# Editing a nanobody against a PqqD family protein

The target is a PqqD family protein from Bacillota.

Target sequence: MKKMEKSIKIVRQDNGAVVFDKSTGIYFQTNDVGVYILECLSKDIDIKSIIEKIVSEFGINIKQAESDVKEFIKSLREVGLY

Starting nanobody, numbered sequentially like the target: EVQLQASGGGFVQPGGSLRLSCAASGSTISTYNVGWFRQAPGKEREFVSAIRSGSGGSSYYADSVKGRFTISRDNSKNTVYLQMNSLRAEDTATYYCAPFRRVGTIWLVDYWGQGTQVTVSS

In silico complex, binder last:
Amino acid sequence: MKKMEKSIKIVRQDNGAVVFDKSTGIYFQTNDVGVYILECLSKDIDIKSIIEKIVSEFGINIKQAESDVKEFIKSLREVGLY
Amino acid sequence: EVQLQASGGGFVQPGGSLRLSCAASGSTISTYNVGWFRQAPGKEREFVSAIRSGSGGSSYYADSVKGRFTISRDNSKNTVYLQMNSLRAEDTATYYCAPFRRVGTIWLVDYWGQGTQVTVSS
């Protein structure tokens, strides 16, 4: 249950990051919202709390934040990272 | 599907320079985020640099190469370059370029082509 936290390396740049998952050997890129979600997941913050933090951090409405988090998690599942 | 070919490797002395090329066939490289990676014998493959698609695409660098390496794109030649300056022995590796393929809201590297050897030795 905590493999994501130990297996993720984030290389940040101006907007977003290149992310390396050691357990799968997968590299991917994501935007600033995605980086924030990954950092929250690494701290075991639950999905509902992540949504609320996204609203506060990025100044978007809660429906958009919920959609962004759900879509990001779906993308991670599709490639075997969640 | 785009196919990328890395080239331009060789032998170079410490402090020297070398330019690697990542040429695309089968598609236009300008629509892809492209990354450079390297792997030395007995070590894990590591990220070196990446450049985003589109006009004015942002560049990313691993800390170990910042200030020494420059990634660039020449769409007229359908090619991405990695200019490597102030080379050091620890830069010795096989260098790979790869496209990031979009999957939902992320861009994934899931295919590796052949690499080009860079050897930095006195």

Nothing here has been measured: all structures and effects on binding are a model's predictions.

## Design 1: N33T and I106L

With N33T in CDR1 and I106L in CDR3, computed binding goes down sharply from the starting nanobody, which remains the incumbent. N33 originally hydrogen-bonds to target Q29, while I106 nestles against target F28, F72, S75 and V79. The variant has no reliable placement on the target. Threonine may be too short for the hydrogen bond, or leucine may branch in the wrong place, but the pair cannot be separated.

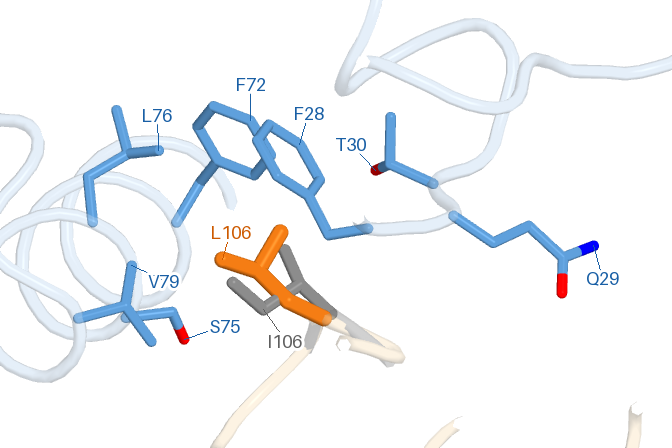
I106L near target F28, F72, S75 and V79, with the old side chain gray, the new one orange and target residues blue. Here and below, any dashes link polar atoms that lie close in one sampled model; some don't hold up in repeat predictions, and the text doesn't count them.

## Design 2: L108R and V109G

Together, the CDR3 edits L108R and V109G are predicted to be strongly deleterious. In the incumbent, L108 rests on target I26 and V79, and V109 lies against target Y27, pairing with it backbone to backbone. No dependable complex emerges after the edits. Arginine brings charge to a nonpolar patch and glycine loosens the backbone, and either could be responsible.

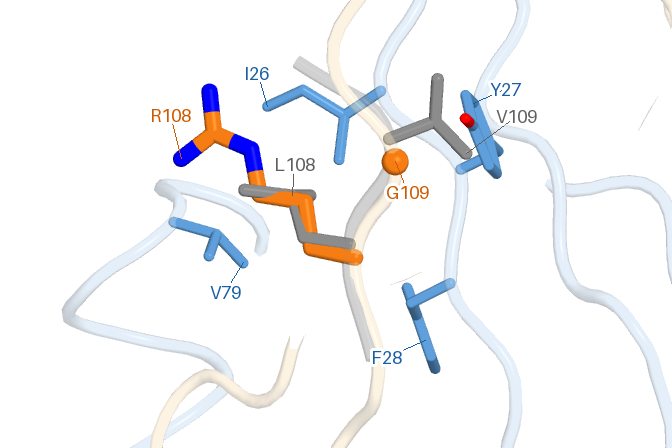
L108R and V109G beside target I26, Y27, F28 and V79.

## Design 3: F100Y

F100Y, in CDR3, is expected to reduce affinity greatly. The phenylalanine ring sits against target F28 and Q29. Tyrosine adds only a hydroxyl, yet the binding arrangement becomes uncertain, suggesting that the site lacks room or a partner for that polar group.

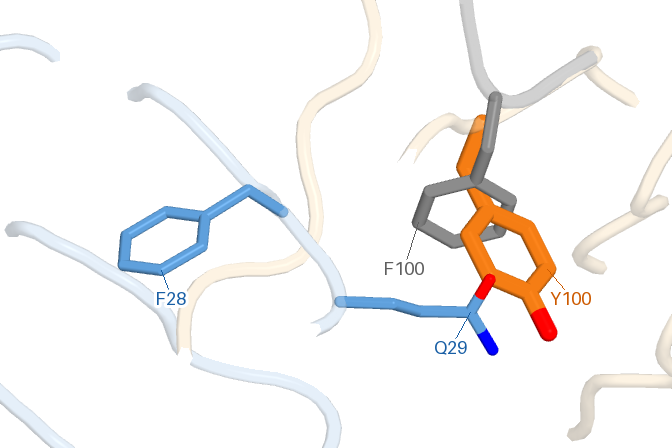
F100Y, laid onto the earlier design's pose, with target F28 and Q29.

## Design 4: F100S

The F100S design ranks far lower than the incumbent. Serine gives up the ring that covers target F28 and Q29, and the model cannot place the variant convincingly. Taken with tyrosine, this suggests a need for a side chain that is both large and nonpolar.

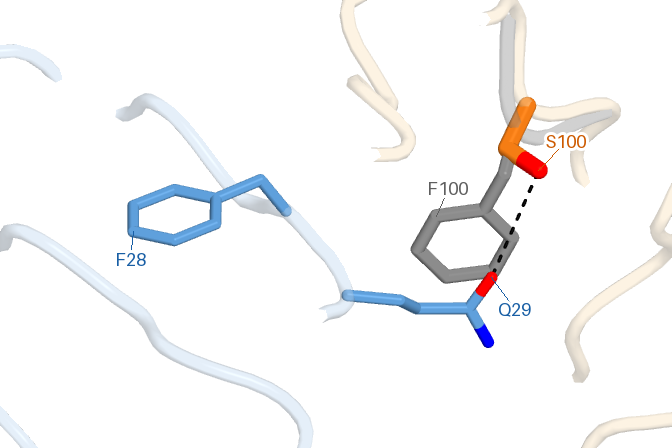
F100S next to target F28 and Q29.

## Design 5: R52T

R52T, in CDR2, is predicted to impair binding. Arginine hydrogen-bonds to the backbone of target N15, whereas threonine, probably too short, finds no lasting contact.

The nanobody also shifts. Its N33 and R45 lose hydrogen bonds to target Q29 and Y27, and its F47 trades target V11 for Q29. Binder E44 gains a salt bridge to target K9, but binder D63 approaches the similarly charged target D14.

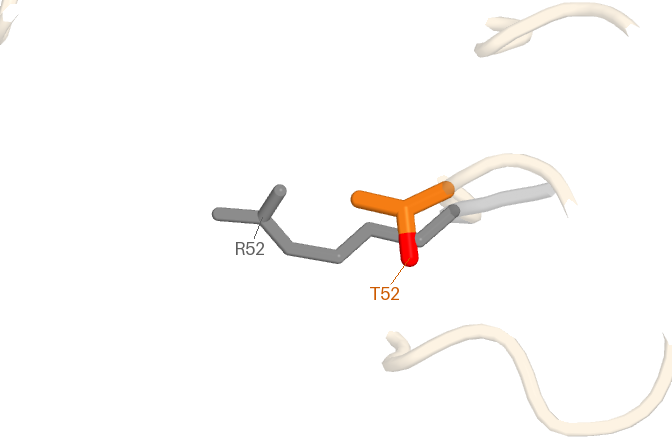
R52T, with the old binder laid onto the new pose and no target residue near enough to draw.

## Design 6: L108W

Computed binding falls steeply with L108W. Leucine fits against target I26 and V79, but the tryptophan variant yields no trustworthy pose. Since both residues are hydrophobic, the much larger ring may simply not fit.

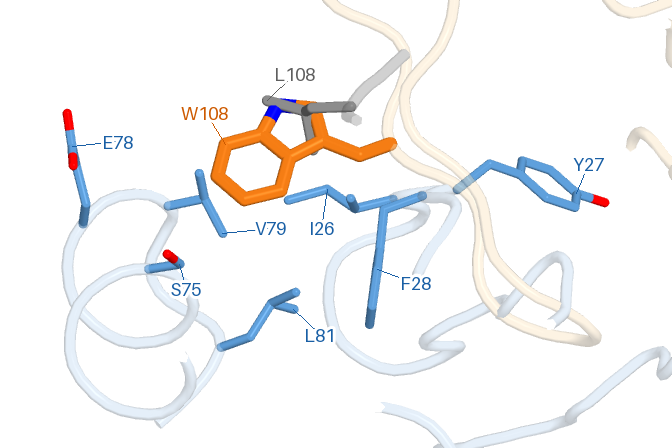
L108W, laid onto the earlier design's pose, near target I26, Y27, F28, V79 and L81.

## Design 7: W107D and L108R

Combining W107D with L108R is predicted to impair binding severely. W107 normally leans on target Q29 and pairs with its backbone, next to L108's nonpolar contacts. With both CDR3 residues charged, the complex is no longer well defined. Lost hydrophobic surface is a plausible cause, though neither edit is tested alone.

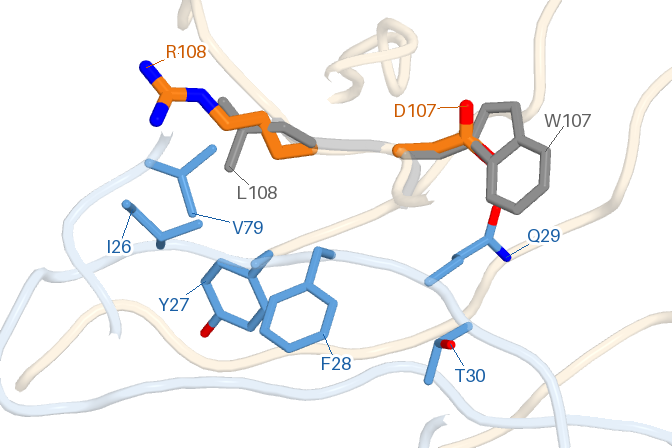
W107D and L108R near target I26, Y27, F28, Q29 and V79.

## Design 8: T105A

T105A, in CDR3, is predicted to improve binding, and this design becomes the incumbent. Threonine hydrogen-bonds to target S75 through both its side chain and a backbone interaction. Alanine keeps the latter and settles against target E71 and F72, while binder V103 gains a backbone hydrogen bond to S75.

The smaller residue may let the loop sit closer to the target's helix. A side-chain hydrogen bond can be worth giving up for a better fit.

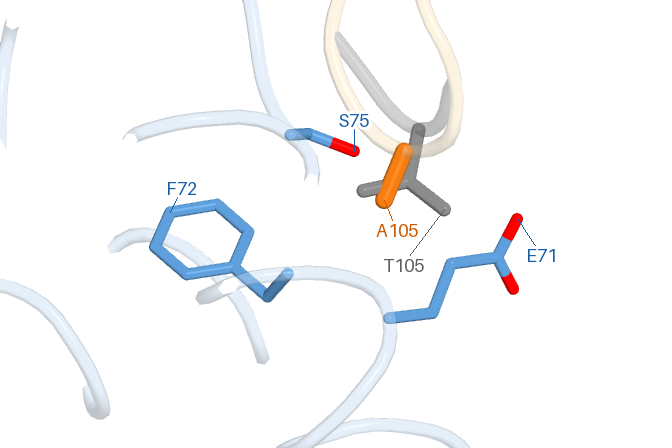
T105A beside target E71, F72 and S75.

## Design 9: S58R

Adding S58R in CDR2 sends computed binding down. Serine has no persistent target contact, and arginine forms a salt bridge with target D14. However, framework Y61 loses its backbone hydrogen bond to target Q13. An exposed salt bridge competes with water and may gain too little to offset the disturbance, so the edit is dropped.

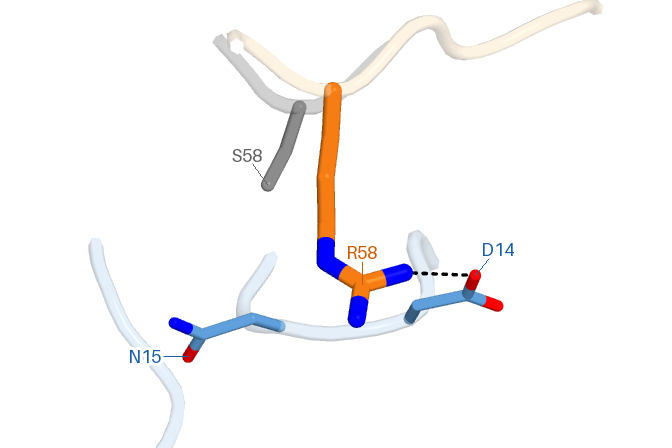
S58R near target D14 and N15.

## Design 10: A50M and G104R

A50M in CDR2 and G104R in CDR3 are jointly expected to enhance affinity, and both join T105A in the new incumbent. A50 only grazes target V18 and Q29, while methionine reaches far enough to lie against Q29. G104 hardly meets the target's helix, whereas arginine stretches along E71, K74 and S75 and forms salt bridges with E71 and E78.

Elsewhere, binder E44 gains contact with target F20, binder Y60 switches its hydrogen bond from the backbone of target N15 to D14, and binder Y61 loses its bond to target Q13. Both edits appear to fill underused space, but their separate contributions are unknown.

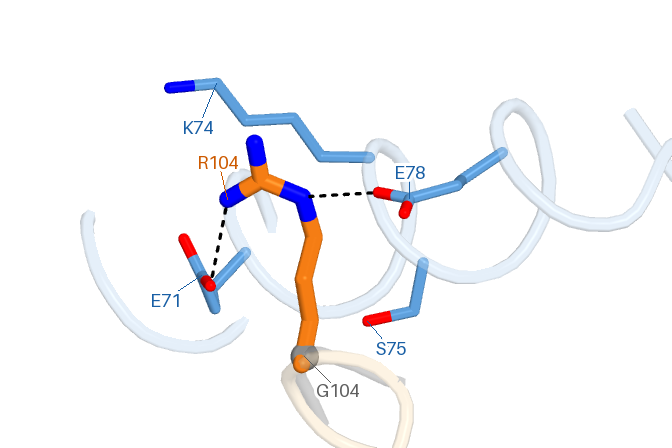
G104R with target E71, K74, S75 and E78.

## Design 11: M50W and I106W

The design carrying M50W and I106W ranks far below the new incumbent. Methionine's contact with target Q29 and isoleucine's fit among target F28, F72, S75 and V79 give way to an unresolved binding mode. Tryptophan is bulky and rigid, so crowding at either site could explain this.

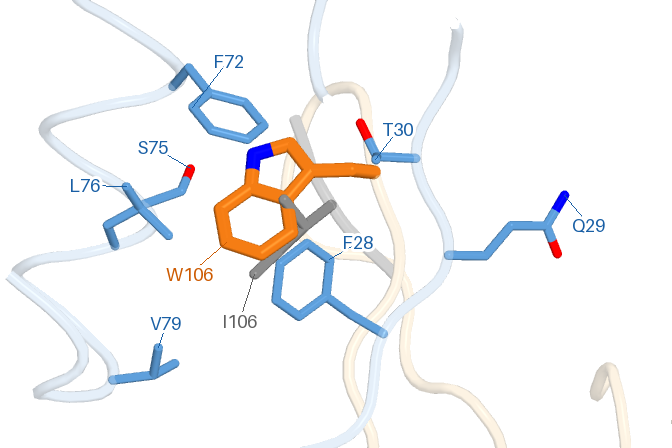
I106W among target F28, F72, S75, L76 and V79.

## Design 12: I106V

On its own, I106V is predicted to be deleterious. Valine still touches target F28, F72 and S75 but no longer reaches V79, and binder R104 now sits near the positive charge of target K74. Isoleucine's extra carbon seems to complete the fit in this largely hydrophobic site.

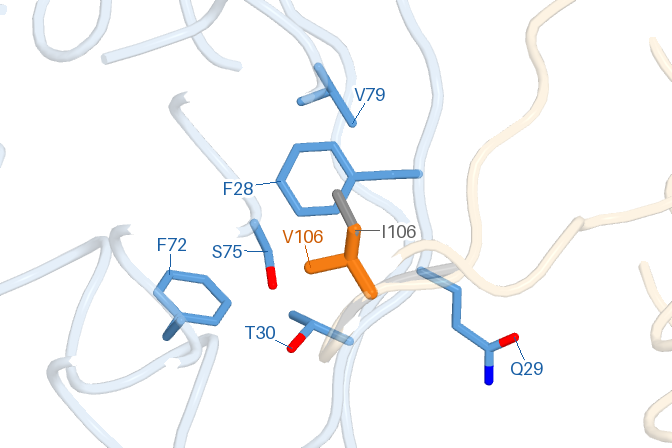
I106V near target F28, F72, S75 and V79.

## Design 13: R52G

R52G is expected to reduce affinity. Glycine has no side chain to reach the backbone of target N15. The binder also loses E44's contact with target F20, Y60's hydrogen bond to target D14 and a contact the incumbent's F100 makes with target V18, while R104 nears the like charge of target K74. As with threonine, the effects spread, suggesting that arginine helps position the nanobody.

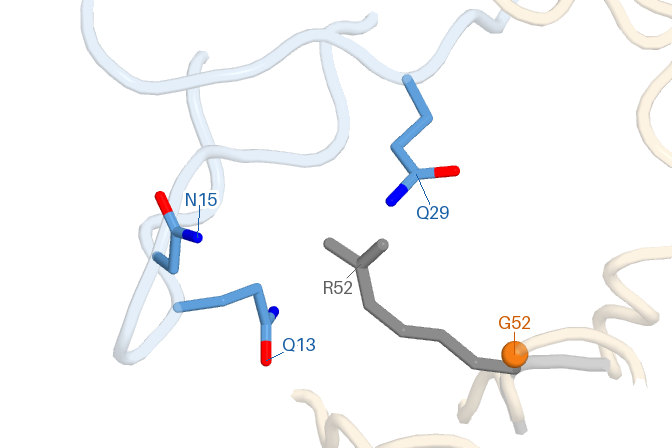
R52G with target Q13, N15 and Q29.

## Design 14: V103P

With V103P in CDR3, computed binding drops a long way. Valine lies against target E78 and V79, while the proline variant has no credible docked position. Proline restricts the backbone and lacks an amide hydrogen, so it may prevent the loop from following the helix.

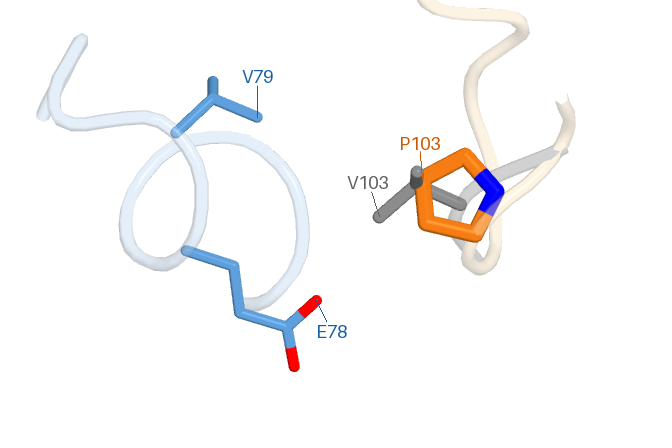
V103P beside target E78 and V79.

## Design 15: N33D and F100T

The pair N33D and F100T is predicted to be highly deleterious. In the incumbent, N33 hydrogen-bonds to target Q29 and F100 covers target V18, F28 and Q29. The edited nanobody cannot be placed with confidence. Losing the ring could suffice, as F100S suggests, so the effect of aspartate's charge remains open.

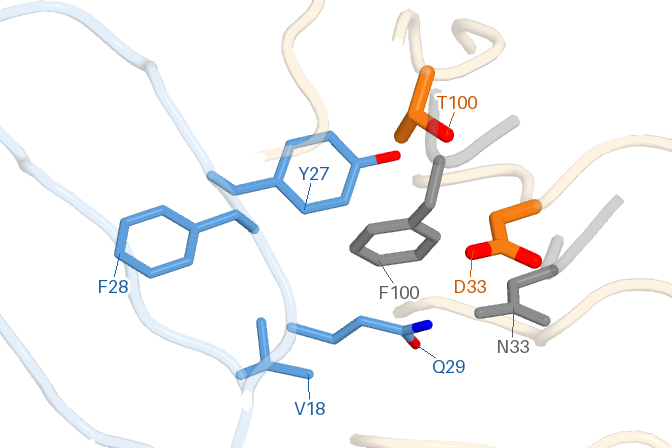
F100T and N33D near target V18, Y27, F28 and Q29.

## Design 16: A105P and I106L

A105P with I106L is expected to reduce affinity greatly. Proline retains contact with target F72 but loses alanine's contact with E71 and its backbone hydrogen bond to S75. Leucine keeps target F28, F72 and S75 but misses V79.

Binder V103 also leaves target E78 and V79, and binder E44 leaves target F20. A new backbone hydrogen bond from binder E46 to target Y27 apparently cannot compensate. CDR3 seems to loosen its grip on the helix, though neither edit can be singled out.

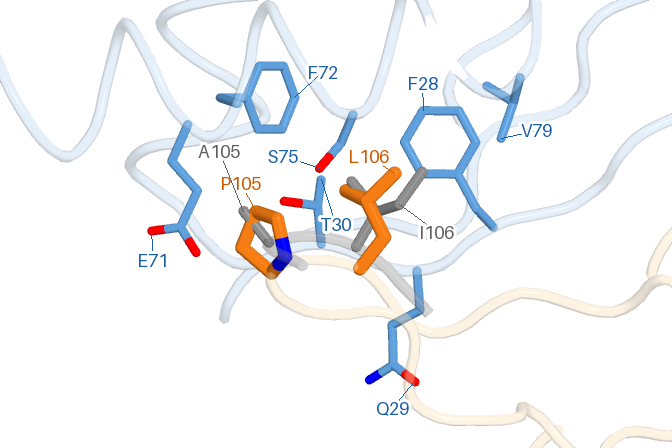
A105P and I106L with target F28, E71, F72, S75 and V79.

## Design 17: R52S

The R52S design ranks lower than the incumbent. Serine does not maintain arginine's hydrogen bond to the backbone of target N15. Binder E44, F47 and Y60 also lose interactions with target F20, Y27 and D14, respectively. Threonine, glycine and serine all lack arginine's reach, which is probably what this position needs.

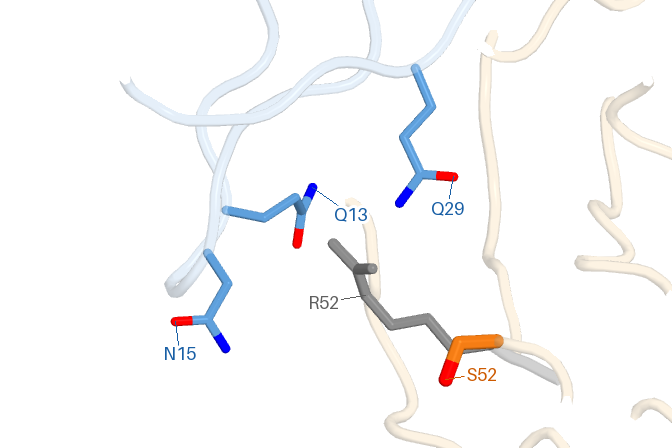
R52S with target Q13, N15 and Q29.

## The resulting nanobody

Design 10 is the best overall, carrying A50M, G104R and T105A. Its interface is modelled with confidence, and its predicted binding is far better than that of the starting nanobody.

Final sequence: EVQLQASGGGFVQPGGSLRLSCAASGSTISTYNVGWFRQAPGKEREFVSMIRSGSGGSSYYADSVKGRFTISRDNSKNTVYLQMNSLRAEDTATYYCAPFRRVRAIWLVDYWGQGTQVTVSS

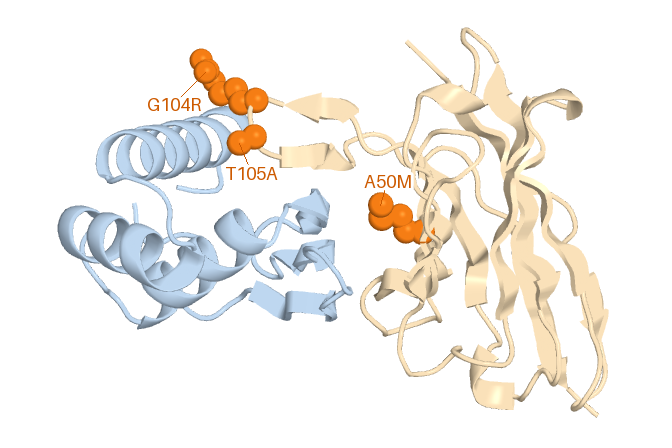
The final complex, with the target pale blue, the binder pale orange and side chains that differ from the start as orange spheres.

## What this target wants from a binder

The predictions favor a binder that grips both the target strand around Y27 to Q29 and the helix from E71 to V79. Along the strand, binder W107 and V109 pair with the backbone, N33 hydrogen-bonds to Q29, and framework F37, F47 and W112 surround Y27. Of these, N33, W107 and V109 are edited only in pairs, and the framework residues are untested.

Nonpolar CDR3 side chains of matching size fare best: phenylalanine at 100, valine at 103, alanine at 105, isoleucine at 106 and leucine at 108. Arginine at 52 supplies the reach to target N15. Methionine at 50 and arginine at 104 are favored as a pair, the first against target Q29 and the second between target E71 and E78.

The predictions argue against polar residues at 100, short ones at 52, and proline where CDR3 meets the helix. They also disfavor designs that add bulk or charge across 106 to 108, or shorten 106. A new salt bridge is not enough by itself, as S58R shows, so each gained contact should be weighed against what changes around it.